# Tuning a nanobody against a DUF433 domain-containing protein

Target, a DUF433 domain-containing protein: MPINWREYIVTDSDVLRGKPRVKGTRIPVSLILGYLAAGSTHEQILQEFPDLRREQILACLDYARDLASFEIIAS

Starting nanobody, numbered sequentially along the chain: QVQLVESGGGLVQAGGSLRLSCAVSGRIGEFLATGWFRQAPGKEREFVATIRSYIDKILYADSVKGRFTISRDTAKNMVFLQMNSLKIEDTALYYCAVAEPFRPPDDYRPDGYDYWGQGTQVTVSS

The predicted pose of the binder on its target:
């Protein structure tokens, strides 16, 4: 079964000003995506964030995949 | 709008100690990192120390390692810099800064930080 970000990512207006975060943490999705974009491996991220699990990193990627499926139609 | 206010600077004899404080208007646990930088006349702003919120990582510039200690009180939204064995070359305007947690950190560079205080002067006399 592919990872579904909805099981791992939450928003709350009282936490990080409503930015999407990994459930049970204060780690924003954008931070994890930034590490990946900078070339960090999953192993390097797990060392930097010992409270994370691999599926939570995958959930951040699934969140980005879902967001990227949005289309803008130019007229 | 995050406001940072440094205090605790002053004139001190070489070999002496000072404790700097930084009061942060936001919740410091929501920032990626809080750091201290300093700027001597005619020089660029340089890294002194940083403490991260998520993994309790503490980093020091080589020039202050073993003499300076960064700490924080999360409940009071305060960050501290204990400066011991002060040298004349430690004379500078000391700034605190915080980094938003929305991009990977650049702990050592000023442009890795999003909000800055106005600074507190530290002057070390011989």
């Amino acid at each position: 079964m592919p990872i579904n970000w909805r099981e791992y990512i939450v928003t709350d207006s009282d936490v990080l000003r409503g930015k999407p975060r990994v459930k049970g943490t204060r780690i924003p999705v954008s931070l994890i995506l930034g590490y990946l974009a900078a070339g960090s491996t999953h192993e390097q991220i797990l060392q930097e964030f010992p409270d994370l699990r691999r599926e939570q990193i995958l959930a951040c990627l699934d969140y980005a995949r879902d967001l990227a499926s949005f289309e803008i139609i130019a007229s | 709008q995050v406001q940072l206010v440094e205090s605790g600077g002053g004139l001190v004899q070489a070999g002496g100690s000072l404790r700097l404080s930084c009061a942060v208007s936001g919740r410091i646990g929501e920032f990626l990192a809080t750091g201290w930088f300093r700027q001597a006349p005619g020089k660029e702003r340089e890294f002194v120390a940083t403490i991260r919120s998520y993994i309790d990582k503490i980093l020091y510039a080589d020039s202050v390692k073993g003499r300076f200690t960064i700490s924080r009180d999360t409940a009071k939204n305060m960050v501290f810099l204990q400066m011991n064995s002060l040298k004349i070359e430690d004379t500078a305007l000391y700034y605190c800064a915080v980094a938003e947690p929305f991009r990977p950190p650049d702990d050592y560079r000023p442009d890795g930080y999003d909000y800055w205080g106005q600074g507190t002067q530290v002057t070390v006399s011989s």

All structures and effects on binding described here are computed rather than measured.

## 1. What happens when the nanobody changes R to E at position 52, P to L at 101 and F to Y at 102?

The variant scores below the starting design, which remains the parent. Binder R52 forms a salt bridge with target E48 and a hydrogen bond to Y35, while binder P101 and F102 rest against target P28. The variant cannot be placed reliably, but repulsion between its E52 and target E48 may contribute.

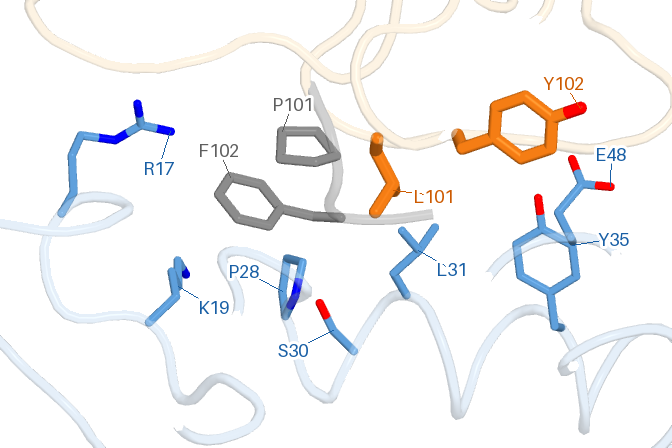
F to Y at position 102 and P to L at 101, overlaid on the parent's pose, with old side chains gray, new ones orange and target residues, including K19, P28 and S30, blue. Throughout, dashed lines are the polar contacts of just the one model drawn; the text follows the consensus of the predictions, so the two can differ.

## 2. How does G to D at position 29, with L to Y at 32, fare?

This pair is predicted to improve binding and becomes the parent. Where L32 only grazes target L31, Y32 packs against target L31 and F49 and hydrogen-bonds to Y35. Position 29 stays marginal beside target R26. Binder P104 gains packing with target L31, while P105 loses it with target Y35. Tyrosine's ring and hydroxyl plausibly suit this patch, although neither replacement is tested alone.

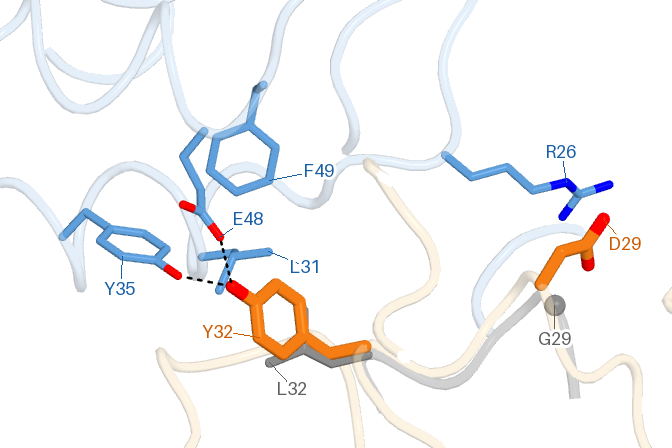
L to Y at position 32 and G to D at 29, with target R26, L31, Y35 and F49.

## 3. What follows from F to L at position 102 and R to K at 103?

The predicted effect is strongly negative. The parent's F102 touches target L16, R17, K19 and P28, and its backbone hydrogen-bonds to S30, whereas R103 merely brushes target L31. The new contacts are uncertain, but leucine may cover this broad patch less well than a flat ring.

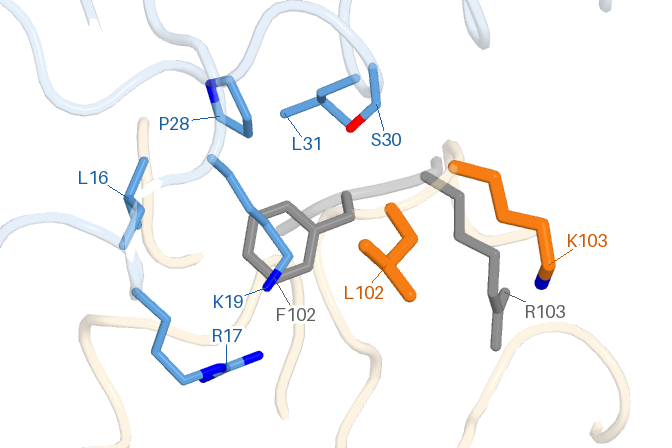
F to L at position 102 and R to K at 103, with target L16, R17, K19 and P28.

## 4. What about Y to R at position 54, with F to L at 102?

The variant scores far below the parent and has no dependable pose. Binder Y54 hydrogen-bonds to the backbone of target R26 and lies against R26, I27, L31 and F49. Arginine would bring positive charge to a largely nonpolar site beside another arginine, though the loss of F102 could also account for the result.

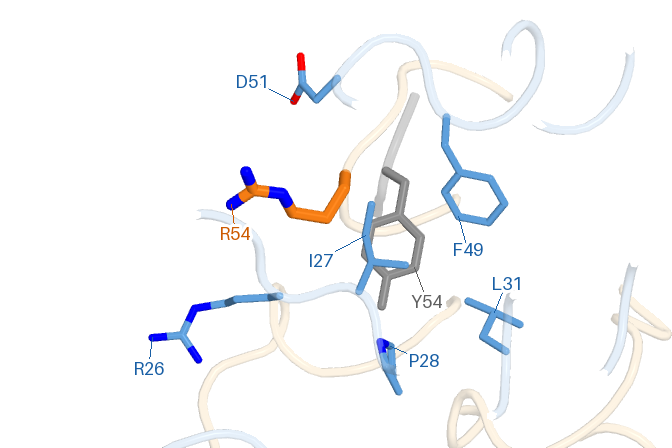
Y to R at position 54, overlaid on the parent's pose, with target R26, I27, L31 and F49.

## 5. What do E to A at position 30 and P to A at 105 do?

They are expected to reduce affinity sharply. The parent's E30 packs against target R26 and forms a salt bridge with it, while P105 hardly reaches target Y35. The variant's placement is unresolved, but alanine cannot supply that charge pair, which is a likely cost.

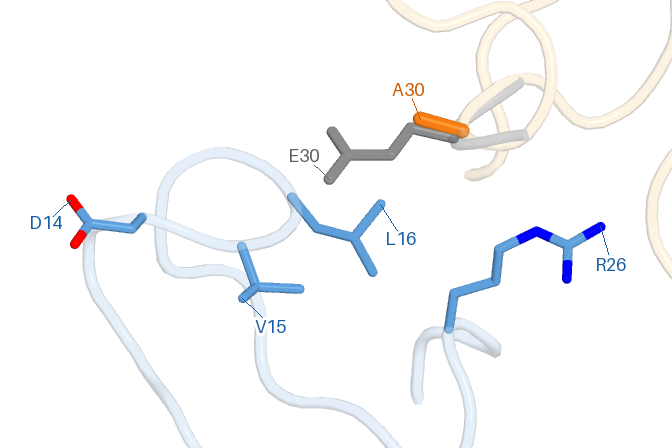
E to A at position 30, with target L16 and R26.

## 6. How do R to V at position 27, Y to E at 54 and F to H at 102 combine?

Together they are predicted to impair binding severely, leaving no trustworthy pose. Removing binder R27 should ease repulsion from target R26. However, Y54 and F102 both pack extensively in the parent, and their more polar replacements may cost more than that relief is worth.

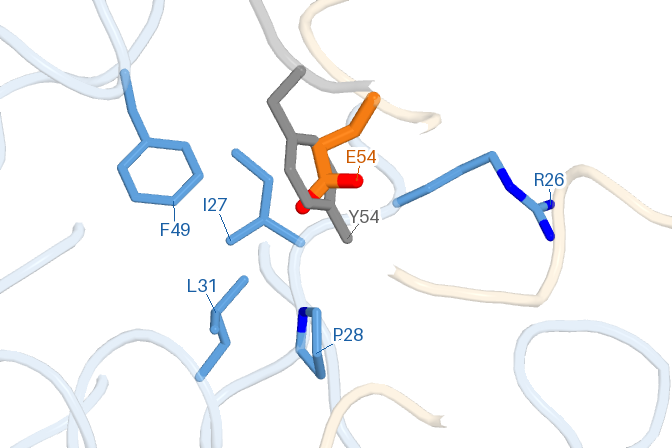
Y to E at position 54, with target R26, I27, L31 and F49.

## 7. Where do P to I at position 101 and R to N at 103 lead?

The result scores far below the parent, where P101 sits against target P28 and R103 skims target L31. Proline's rigidity may help position neighbouring F102, but without a reliable model of the new complex, the cause stays open.

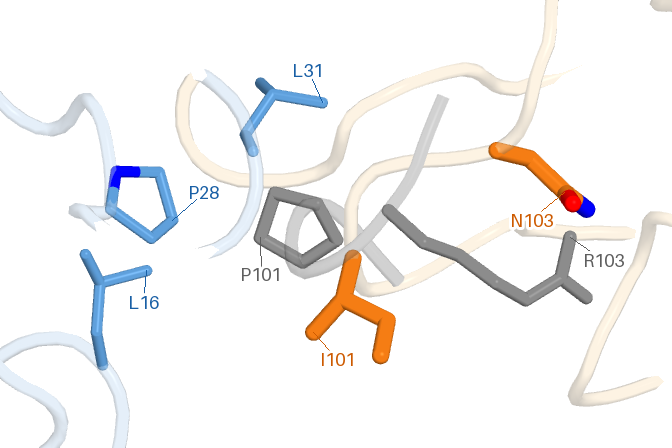
P to I at position 101 and R to N at 103, overlaid on the parent's pose, with target L16, P28 and L31.

## 8. What is the effect of Y to M at position 32 and E to Y at 100?

A large drop in affinity is expected, and the new arrangement is uncertain. Methionine lacks the ring and hydroxyl that Y32 offers target L31, F49 and Y35. Tyrosine, being neutral, cannot reproduce E100's salt bridge to target R17. Either loss could matter.

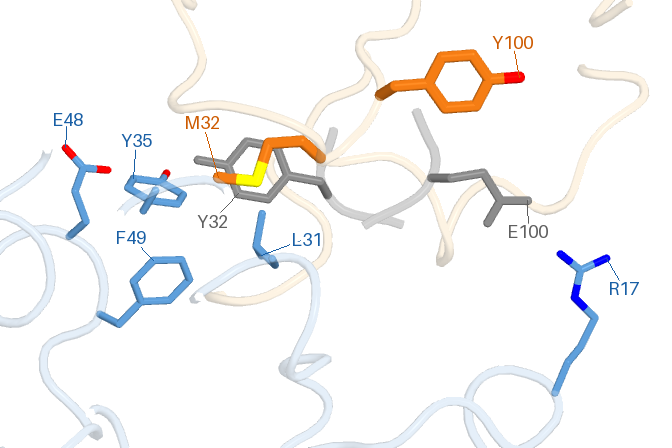
Y to M at position 32 and E to Y at 100, with target R17, L31, Y35 and F49.

## 9. What comes of D to G at position 29, P to R at 105 and Y to R at 108?

The predicted effect is strongly positive, and all three replacements carry forward. Beforehand, D29 and P105 only brush target R26 and Y35, respectively, and Y108 has no stable contact. Afterwards, none of the three touches the target consistently, so direct contacts do not explain the gain.

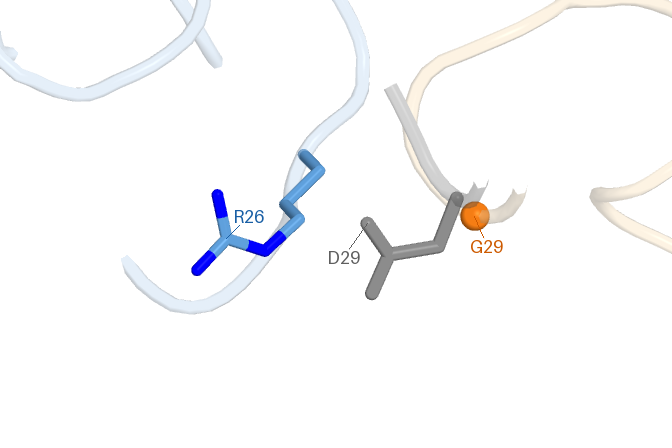
D to G at position 29, with target R26.

## 10. How does Y to W at position 54, with R to N at 103, compare?

It scores far below the new parent and cannot be positioned with confidence. Tryptophan is still aromatic, but it may crowd target I27, L31 and F49, and it lacks the hydroxyl with which tyrosine can reach the R26 backbone. Replacing binder R103 may also contribute, despite its faint contact with target L31.

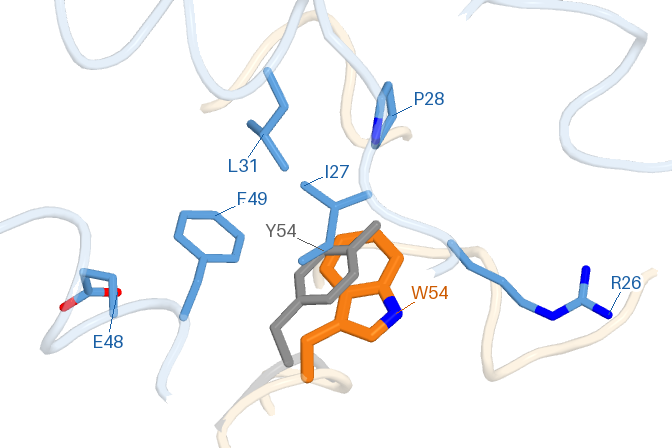
Y to W at position 54, overlaid on the parent's pose, with target R26, I27, L31 and F49.

## 11. What if Y to R at position 54 accompanies P to E at 104?

This combination is predicted to impair binding greatly. In the parent, Y54 covers target I27, L31 and F49, while P104 nestles against target L31, G34 and Y35. No reliable pose emerges, but burying charges on these mostly nonpolar surfaces is probably costly.

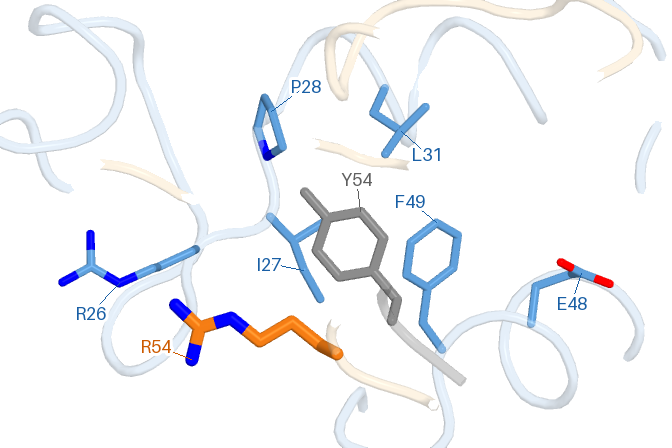
Y to R at position 54, overlaid on the parent's pose, with target I27, L31 and F49.

## 12. What changes with R to N at position 52 and R to L at 103?

Predicted affinity falls steeply. The salt bridge from R52 to target E48 disappears, and the shorter, neutral N52 finds no lasting partner. L103, like R103, remains peripheral. Binder E30 and Y32 also lose packing against target R26 and Y35, respectively, so the missing charge pair may be part of a wider disturbance.

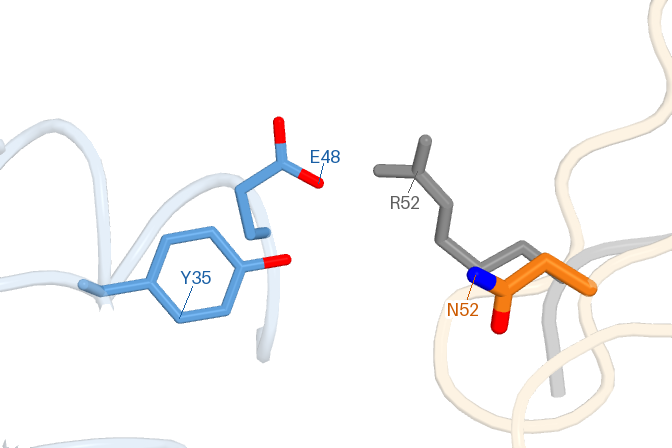
R to N at position 52, with target Y35 and E48.

## 13. How do E to D at position 30 and I to V at 55 fare?

They are expected to enhance affinity, and this variant becomes the parent. D30 keeps the salt bridge to target R26 and the contact with L16, while packing against R26 passes to binder R27. V55 meets target E48 and P50, as isoleucine does. Both side chains lose one carbon and keep their chemistry, perhaps allowing a closer fit, though their contributions are not separated.

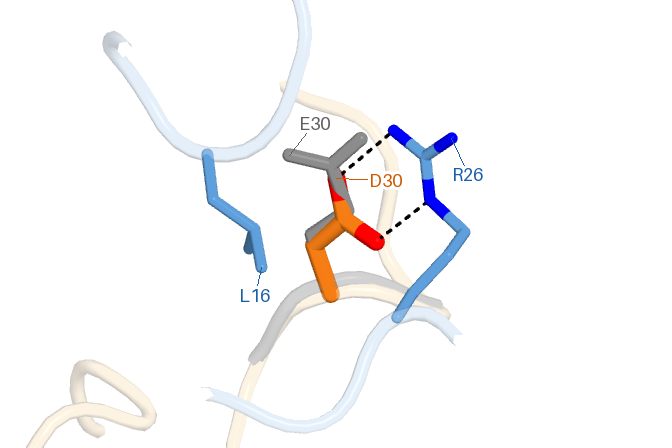
E to D at position 30, with target L16 and R26.

## 14. What about D to E at position 30, with V to F at 55?

The variant scores far below the parent. F55 extends valine's contacts to include target F49 and D51, but E30 lies against target R26 without a salt bridge, and Y32 loses packing with target Y35. Since E30 forms that bridge in earlier parents, the bulky ring may be shifting the interface.

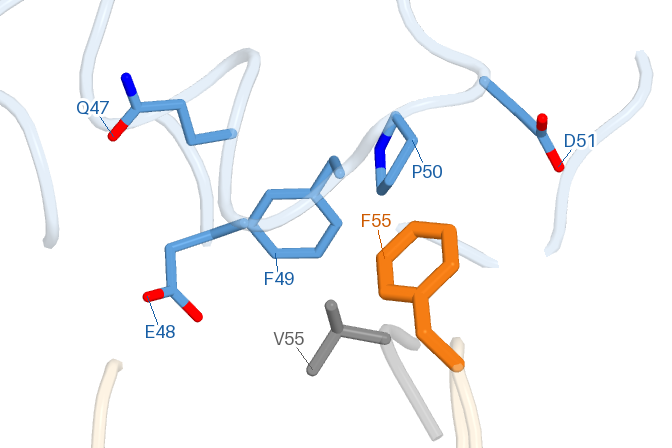
V to F at position 55, with target E48, F49, P50 and D51.

## 15. What results from V to L at position 55, P to I at 101 and R to Y at 103?

The predicted effect is heavily negative. L55 still meets target E48 and P50, I101 still meets target P28, and Y103 stays marginal. Binder F102 gains a backbone hydrogen bond with target L31, while R27 and Y32 lose packing against target R26 and Y35, respectively. These mixed changes do not clearly explain so large a drop.

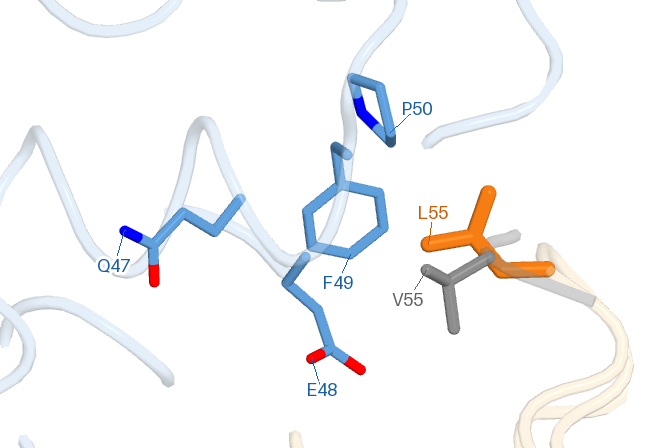
V to L at position 55, with target E48, F49 and P50.

## 16. What do R to K at position 103 and P to L at 104 bring?

They are expected to reduce affinity greatly, so the parent stays. Lysine preserves the charge of the lightly engaged R103, but leucine is larger and more flexible than P104, which fits against target L31, G34 and Y35. With the new pose uncertain, a poorer fit on this helix is only an inference.

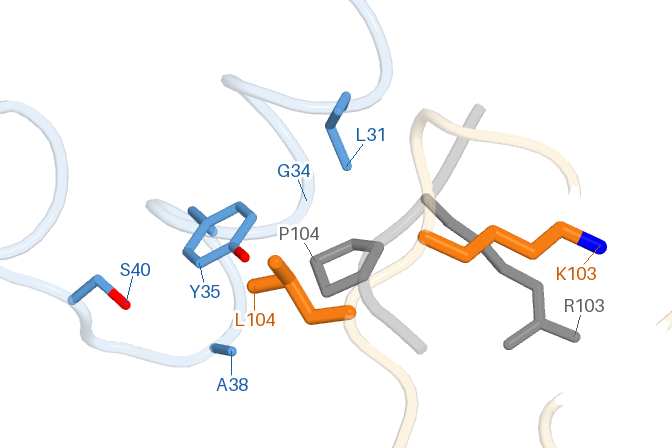
P to L at position 104 and R to K at 103, overlaid on the parent's pose, with target L31, G34 and Y35.

## The resulting design and the target's preferences

Variant 13 is the best overall and scores far above the start. It carries E to D at position 30, L to Y at 32, I to V at 55, P to R at 105 and Y to R at 108.

Its sequence: QVQLVESGGGLVQAGGSLRLSCAVSGRIGDFYATGWFRQAPGKEREFVATIRSYVDKILYADSVKGRFTISRDTAKNMVFLQMNSLKIEDTALYYCAVAEPFRPRDDRRPDGYDYWGQGTQVTVSS

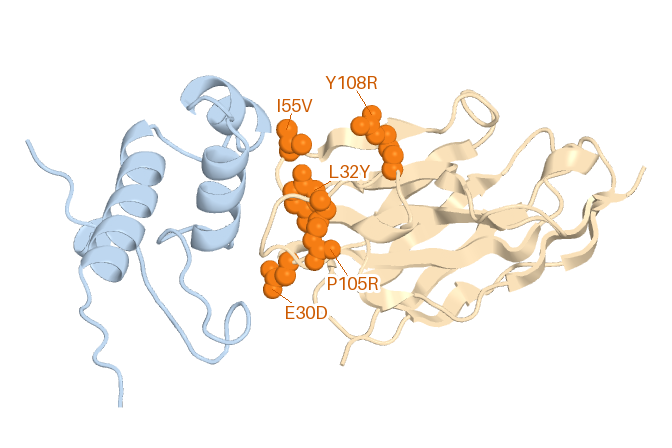
The final complex, with the target pale blue, the binder pale orange and side chains that differ from the start as orange spheres.

The predictions favor an aromatic core: binder Y32 against target L31 and Y35, Y54 against target R26, I27, L31 and F49, and F102 across target L16, R17, K19 and P28. Both tyrosines also make hydrogen bonds. Around them, binder D30, R52 and E100 pair with the opposite charges of target R26, E48 and R17, respectively. Compact side chains complete the fit, with valine at 55 and proline at 101 and 104. Binder G29, R105 and R108 are favored as a group, for reasons the contacts leave unexplained.

The predictions disfavor breaking those salt bridges, putting charge at 54 or 104, adding bulk at 55, and replacing the core rings or the prolines at 101 and 104. Every variant that replaces R103 also scores far lower, despite its slight contact. Because the replacements always come in combination, these preferences for individual positions remain inferences.